User: A phenylalanine on a strand, with glutamates nearby, marks this site on the bacterial antitoxin HicB. How does this antibody Fv meet it?

Target: MKSSAKLNLTAVYEPAPEGGFTCAFEEFPEVFSEGETVEEAEANLLDALRLVLDYHRDEARKRKPAPGSVRHRIELAPA

Starting Fv: VH: QVQLVQSGAEVKKPGASVKVSCKAFGYTFTDHRIHWVRQAPGQGLEWVGWIAPNTGRTNYAQKFQGRVTMTRDTSISTAYMELSRLRSDDTAVYYCARLGKAFMALDIWGQGTMVTVSS VL: DIQMTQSPSSVSASVGDRVTIACRASESIVYRLNWYQQRPGKAPQLLIYAAYLLHSGVPSRFSGSGSGTDFTLTINSLQPEDFATYYCQQVRSDPQTFGGGTKLEIK

Here is the predicted structure of the unmutated complex.
């Protein structure tokens, strides 16, 4: 079953000369990691994505919203 | 408590070998590479290499190729770095550090092991 | 190998000052740069990863910026505990080379 055409990110895995893989999202290159296998590198990359998103959430929480602002948490399922 | 605890200081003569240990606590040892970084007195940080504890795979800086051997014993969660044919310019503090799962960051460092090479 | 050039090699500053430390890579490393703080007699500690993300527990007076080849670490309103040596490290490829360090001294 095809997932809906929702938000997608493209991970690129490059074999390292010394073995293992380095990886990053090509659309979001500040999210990067590595692993001994593609599977491990992907798990680590998803952990890195969570950390980047958590950082931005925490930074945003330090700002006071304008009076009358509405905040909704929107939960996104993996594609 | 996640930490890396290293073996004690060593004094060696030129031509000898030294083996430094690095014991991991509080995390799954085989999930993280261990990097070795040295610092000569008054100098900056110099990358020596890494070991992947799950496979034993290593990569060494070219400067140390042929003189350094990194090993591990997964049964006691311990990594080792052995440097042979020591010279006076190998005098340094040798650190082990854990590679975090994200961003290739060295997120936990051992306390360092001073190795002094003198005649 | 990717060389990392840090400047200045040392800086004297007073508590409350703003300090900027530069790090330049010999080729693009995109965002693959981490910063470490080393207090005298201590092991280095992770400060910033991916050029700008503060490690847990790092005060907000620290900030990082840059991508590609040119990166900066900025400390706003220096505190006594900030007098240390700072290292950048490229993590794009092995050998994962460090900059030469910037020693921050009290004036």
């Amino acid at each position: 079953m095809k997932s809906s055409a929702k938000l997608n990110l493209t991970a690129v895995y490059e074999p390292a000369p010394e073995g293992g893989f380095t990886c990053a999202f090509e659309e979001f290159p500040e999210v990067f990691s590595e692993g001994e296998t593609v599977e491990e590198a992907e798990a680590n990359l998803l952990d890195a994505l969570r950390l980047v998103l958590d950082y931005h959430r925490d930074e945003a929480r330090k700002r006071k919203p304008a009076p009358g602002s509405v905040r909704h948490r929107i939960e996104l399922a993996p594609a | 408590q996640v930490q890396l605890v290293q073996s004690g200081a060593e004094v060696k003569k030129p031509g000898a070998s030294v083996k430094v240990s690095c014991k991991a606590f509080g995390y799954t040892f085989t999930d993280h590479r261990i990097h070795w970084v040295r610092q000569a007195p008054g100098q900056g940080l110099e990358w020596v290499g890494w070991i992947a504890p799950n496979t034993g795979r290593t990569n060494y800086a070219q400067k140390f190729q042929g003189r350094v051997t990194m090993t591990r014993d997964t049964s006691i969660s311990t990594a080792y770095m052995e440097l042979s044919r020591l010279r006076s310019d190998d005098t340094a503090v040798y650190y082990c550090a854990r590679l975090g799962k994200a961003f290739m960051a060295l997120d936990i460092w051992g306390q360092g092991t001073m190795v002094t090479v003198s005649s | 190998d990717i060389q990392m050039t840090q400047s200045p090699s040392s800086v004297s500053a007073s508590v409350g000052d703003r300090v900027t430390i530069a790090c330049r890579a010999s080729e693009s490393i995109v965002y693959r740069l981490n910063w470490y703080q080393q207090r005298p007699g201590k092991a280095p500690q992770l400060l910033i990863y991916a050029a700008y993300l503060l490690h847990s527990g790092v005060p907000s007076r620290f900030s990082g910026s840059g991508s590609g080849t040119d990166f900066t670490l900025t400390i706003n309103s220096l505190q006594p505990e900030d007098f240390a040596t700072y290292y950048c490290q490229q993590v794009r490829s092995d050998p994962q080379t460090f900059g030469g360090g910037t020693k921050l001294e009290i004036k």

Reply: All structures and binding outcomes here are computational estimates, and none has been measured. Numbering runs sequentially along each chain, without an antibody scheme.

That phenylalanine is target Phe32, which meets CDR-H3 and all three VL loops. VH also faces target Glu18, Glu34 and Glu36, while VL reaches the target loop at Pro29 and Glu30 and the helix bearing Tyr55 and His56. Each variant is compared with the parent, meaning the best design so far.

User: What does VL Y49F do?

Reply: VL Y49F is predicted to be neutral, so the parent stays. This framework tyrosine only grazes target Leu51, and phenylalanine makes no consistent contact. The hydroxyl seems to contribute little.

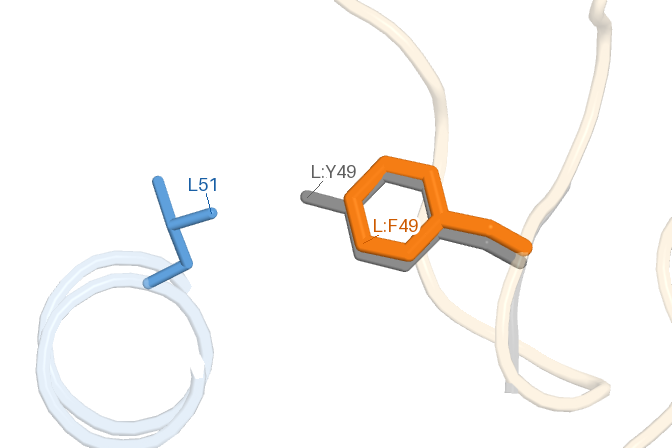
VL Y49F beside target Leu51, with the old side chain gray, the new one orange and the target residue blue. Here and below, any dashes link polar atoms that lie close in one sampled model; only those that persist from model to model count as bonds in the text.

User: And VH D31G?

Reply: Predicted binding is unchanged with VH D31G. Neither residue at this CDR-H1 position engages the target steadily. Elsewhere, VL Tyr31 stops packing against target Pro29, and VL Asp94 against target Glu18, at no apparent cost.

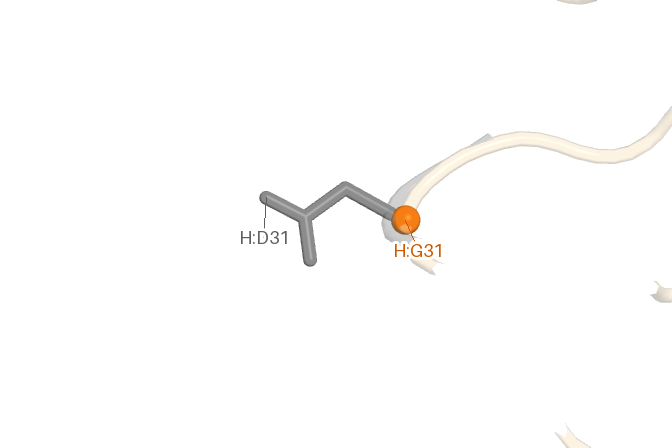
VH D31G, with no target residue close enough to draw.

User: What happens with VL R32V?

Reply: VL R32V is predicted to impair binding and is dropped. The CDR-L1 arginine lies against target Phe32 and hydrogen-bonds to target Thr22 and the Cys23 backbone. Valine keeps only the Phe32 contact, and VL Val91 loses its own contact with that ring. A short, nonpolar side chain probably cannot replace arginine's combination of reach, packing and polar tip.

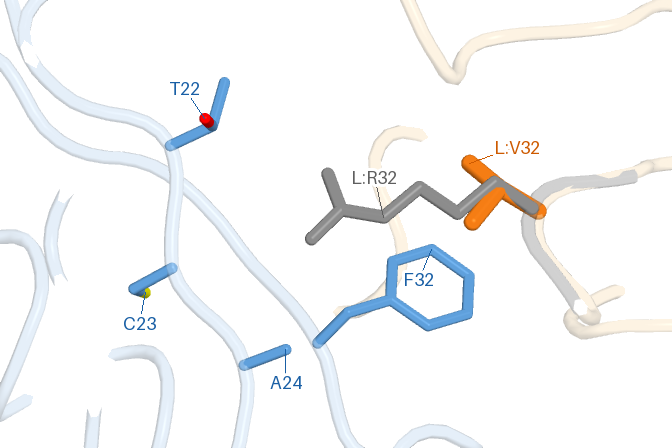
VL R32V with target Thr22, Cys23, Ala24 and Phe32.

User: How about VH M104L?

Reply: VH M104L is predicted to be tolerated, without a gain. In CDR-H3, leucine covers target Phe32, Ser33 and Glu34 just as methionine does, which suggests that a similarly sized hydrophobic group can do the same job. Methionine stays.

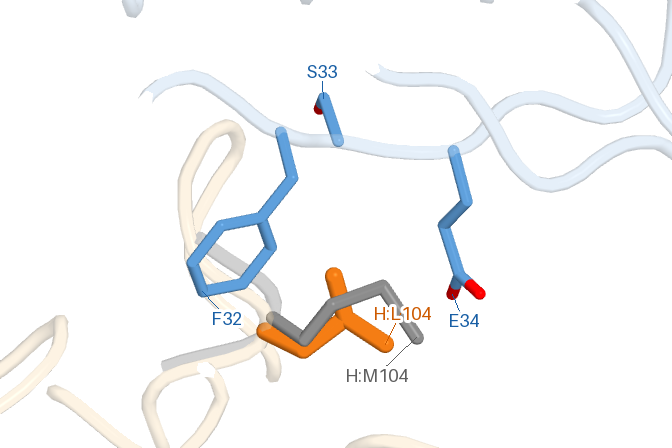
VH M104L against target Phe32, Ser33 and Glu34.

User: What about VL D94S?

Reply: VL D94S leaves predicted binding unchanged. The CDR-L3 aspartate sits against target Glu18, putting like charges together, whereas uncharged serine just brushes it. VH Arg33 gains a hydrogen bond to the target Gly19 backbone, and VH Lys101 meets target Asn44. However, VH Met104 leaves target Phe32, and VL Arg32 loses its hydrogen bonds. These shifts may offset one another.

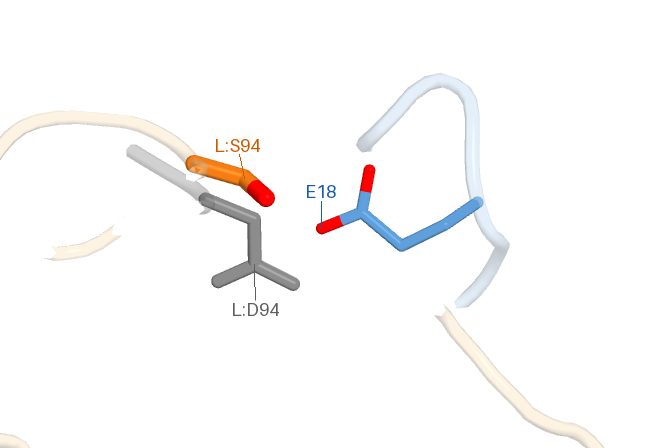
VL D94S next to target Glu18.

User: And VL D94N at the same position?

Reply: VL D94N is also predicted to be neutral. Asparagine keeps roughly the shape of aspartate and replaces the like-charge pairing with a hydrogen bond to target Glu18, but the better chemical match brings no evident benefit.

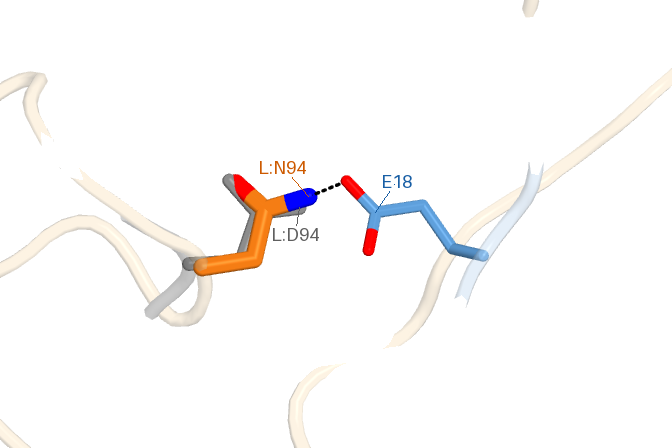
VL D94N facing target Glu18.

User: What if the charge is reversed, with VL D94K?

Reply: VL D94K is predicted to be tolerated and no more, so aspartate remains. Lysine forms a salt bridge with target Glu18. VH Lys101, VH Met104 and VL Tyr49 gain packing with target Asn44, Thr22 and Leu51, respectively. Meanwhile, VL Tyr31 leaves target Pro29 and VL Arg32 again loses its hydrogen bonds. A new salt bridge need not mean a better interface overall.

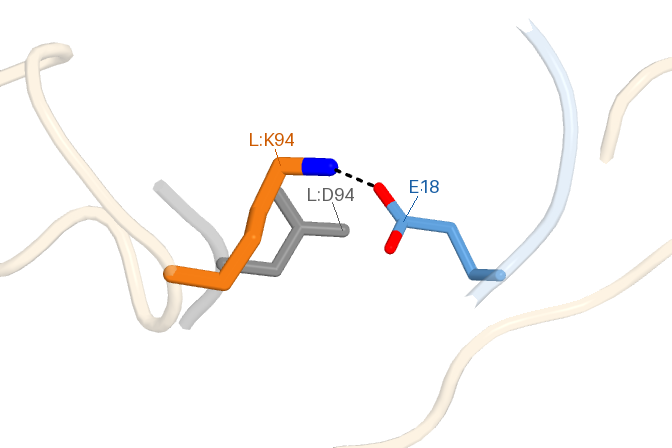
VL D94K alongside target Glu18.

User: How does VL L54F fare?

Reply: With VL L54F, predicted binding is unchanged. The CDR-L2 leucine skims target Tyr55, and phenylalanine rests against it more fully. The added aromatic contact is not enough to displace the starting design as parent.

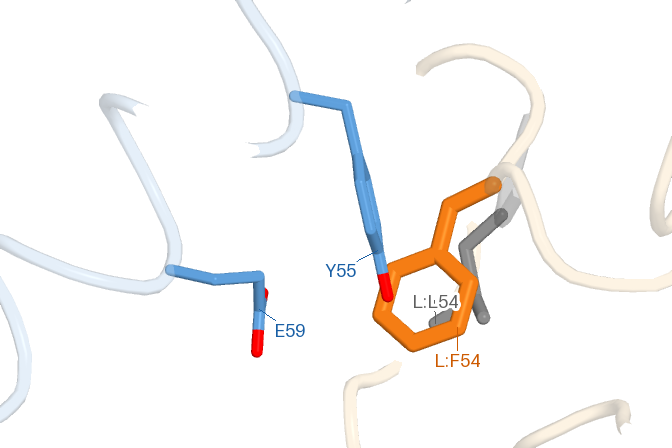
VL L54F near target Tyr55 and Glu59.

User: What does VH F103G do?

Reply: VH F103G is predicted to improve binding greatly, and this variant becomes the parent. The CDR-H3 phenylalanine packs against target Phe32, Ala48, Leu51 and Val52, and shares a backbone hydrogen bond with Phe32. Glycine has only glancing contact with target Ser33 and Glu34.

Other residues adjust. VH Arg33 gains packing with target Glu34, as does VH Thr55 with Glu36, and VH Arg57 hydrogen-bonds to the target Gly19 backbone. VH Lys101 loses its backbone bond to target Ser33, VH Met104 leaves target Glu34, and VL Tyr52 leaves target Tyr55.

The contacts alone do not explain so large a gain. Removing a bulky ring and freeing the backbone may let the loop and its neighbors settle better.

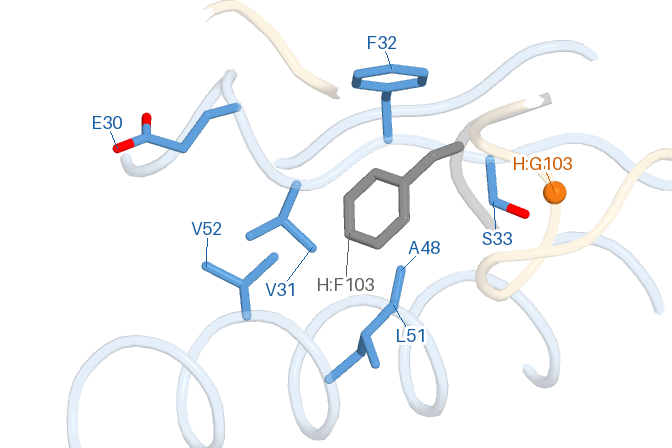
VH F103G among target residues including Phe32, Ser33, Ala48, Leu51 and Val52.

User: On that parent, what about VL Y31I?

Reply: VL Y31I is predicted to be severely damaging, so tyrosine stays. The CDR-L1 tyrosine rests on target Pro29 and Glu30. Isoleucine touches both and adds target Phe32, so lost partners do not account for the result. Aromatic rings often stack well on proline, and a branched aliphatic group may fit this loop poorly.

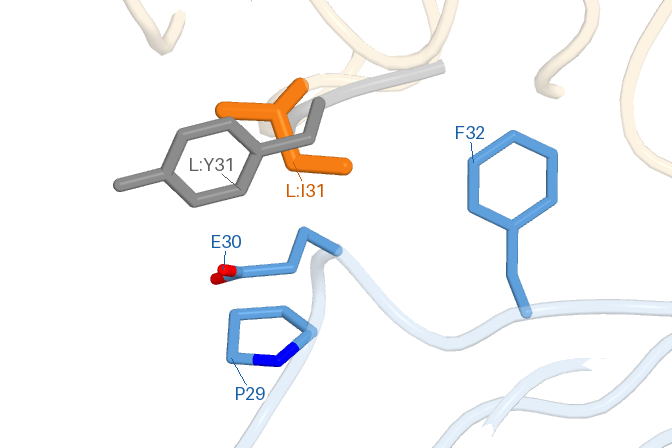
VL Y31I with target Pro29, Glu30 and Phe32.

User: How does VL D94N behave in this background?

Reply: VL D94N is again predicted to be neutral and is not kept. As before, a hydrogen bond to target Glu18 replaces the close approach of like charges, suggesting that the repulsion costs little in either background.

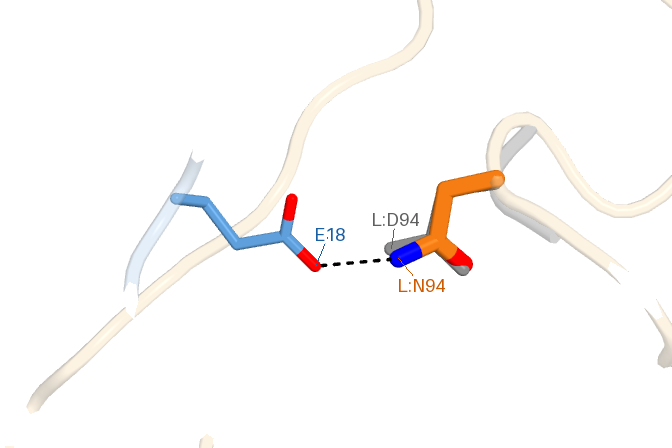
VL D94N beside target Glu18.

User: And VH R33K?

Reply: VH R33K is predicted to be beneficial and joins VH F103G in the parent. The CDR-H1 arginine packs against target Glu34 and forms salt bridges with Glu34 and Glu36. Lysine keeps the packing and the bridge at Glu34 only, and VH Thr55 also loses touch with Glu36. These losses do not explain the improvement, though the slimmer cation may sit more comfortably beside Glu34.

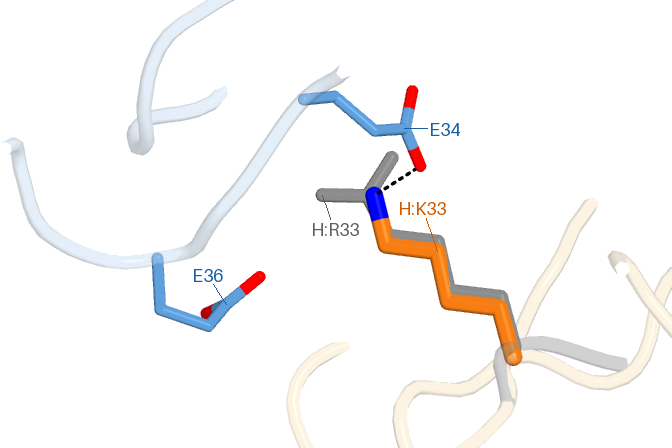
VH R33K facing target Glu34 and Glu36.

User: What does the same change do in CDR-H2, as VH R57K?

Reply: VH R57K leaves predicted binding unchanged. In this parent, the arginine hydrogen-bonds to the backbone of target Glu18 and Gly19, lies against Gly19 and Glu36, and forms a salt bridge with Glu36. Lysine reproduces everything except the Gly19 packing, consistent with the even result.

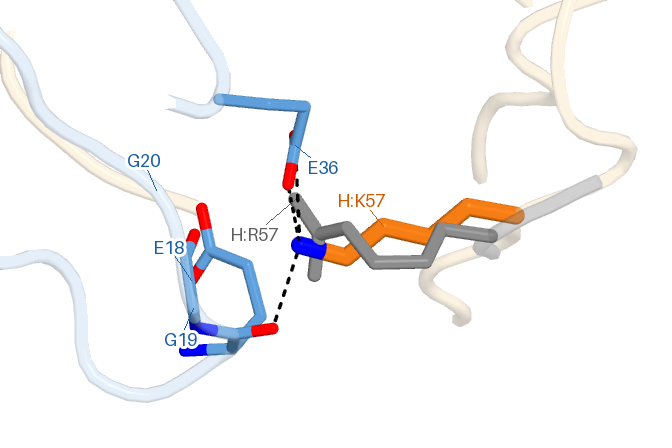
VH R57K with target Glu18, Gly19, Gly20 and Glu36.

User: And VH R57N?

Reply: VH R57N is predicted to be tolerated too, and the parent keeps arginine. Asparagine trades the backbone bonds, packing and salt bridge for a hydrogen bond to target Glu36. VH Lys33 picks up a salt bridge to Glu36, which may compensate.

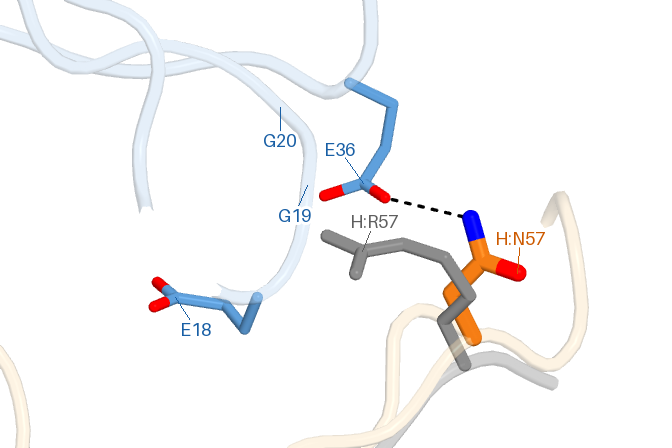
VH R57N near target Glu18, Gly19, Gly20 and Glu36.

User: What happens with VL R32Y?

Reply: Predicted binding is reduced by VL R32Y, and the change is dropped. Like valine, tyrosine contacts target Phe32 but lacks arginine's hydrogen bonds to Thr22 and the Cys23 backbone. VH gains do not make up the difference: Lys33 forms a salt bridge with target Glu36, Ala52 packs against it, and Asn54 hydrogen-bonds to target Glu40.

Since small and large replacements both fall short, arginine's polar reach or charge probably matters. The hydrogen bonds may be only part of it, because VL D94S and D94K lose them without a net penalty.

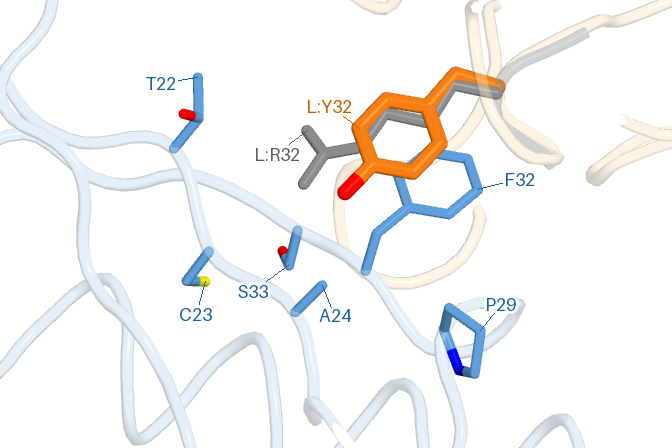
VL R32Y among target residues including Thr22, Cys23 and Phe32.

User: How about VH N54K?

Reply: VH N54K is predicted to be neutral, leaving the parent as it is. The CDR-H2 asparagine scarcely reaches target Glu36 and Glu40, and lysine only grazes Glu40. A positive charge that is merely near acidic residues appears to add little here.

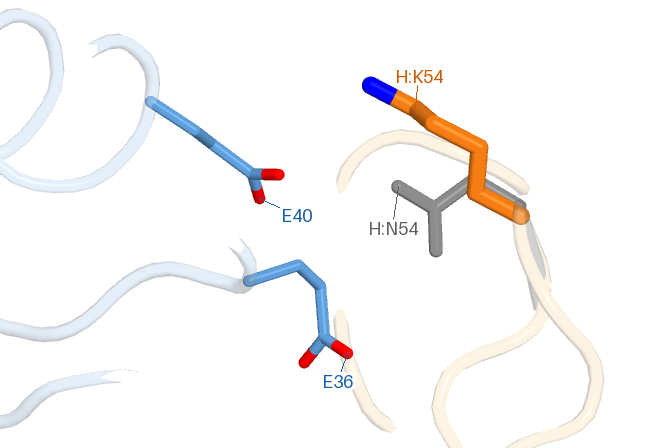
VH N54K near target Glu36 and Glu40.

User: Which design is best overall?

Reply: The variant carrying VH F103G and VH R33K, with VL unaltered, is far superior to the start by the score, and its interface is predicted with confidence.

Its sequence is: VH: QVQLVQSGAEVKKPGASVKVSCKAFGYTFTDHKIHWVRQAPGQGLEWVGWIAPNTGRTNYAQKFQGRVTMTRDTSISTAYMELSRLRSDDTAVYYCARLGKAGMALDIWGQGTMVTVSS VL: DIQMTQSPSSVSASVGDRVTIACRASESIVYRLNWYQQRPGKAPQLLIYAAYLLHSGVPSRFSGSGSGTDFTLTINSLQPEDFATYYCQQVRSDPQTFGGGTKLEIK

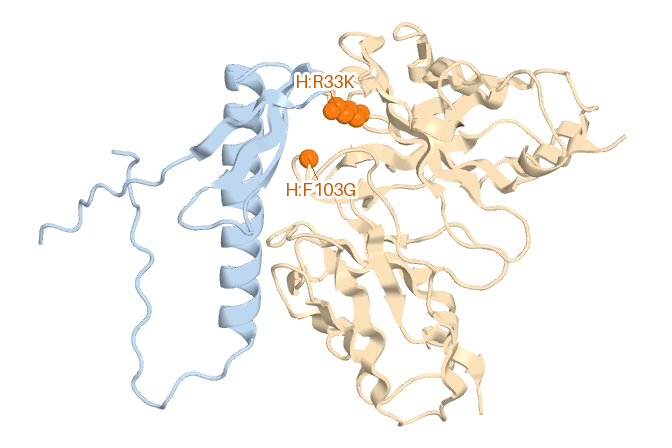
The final complex, with the target pale blue, the binder pale orange and the side chains that differ from the start as orange spheres.

User: What does this target want from a binder?

Reply: The predictions favor arginine at VL 32, lying against target Phe32 and reaching Thr22 and Cys23, and tyrosine at VL 31 over target Pro29 and Glu30. In VH, they strongly favor glycine over phenylalanine at 103, and they prefer lysine to arginine at 33, paired with target Glu34.

In the best model, VH Met104, VL Ala50 and VL Val91 give target Phe32 hydrophobic neighbors, and VL Tyr52 hydrogen-bonds to target Glu30 and His56. Of these, only VH 104 is varied, accepting leucine in the starting background. There is also latitude at VH 57, which takes lysine or asparagine, and at VL 94, where matching target Glu18 brings no predicted gain.

The predictions argue against valine or tyrosine at VL 32, isoleucine at VL 31 and the bulky ring at VH 103. On this surface they appear to reward how well a side chain fits more than how many residues it touches.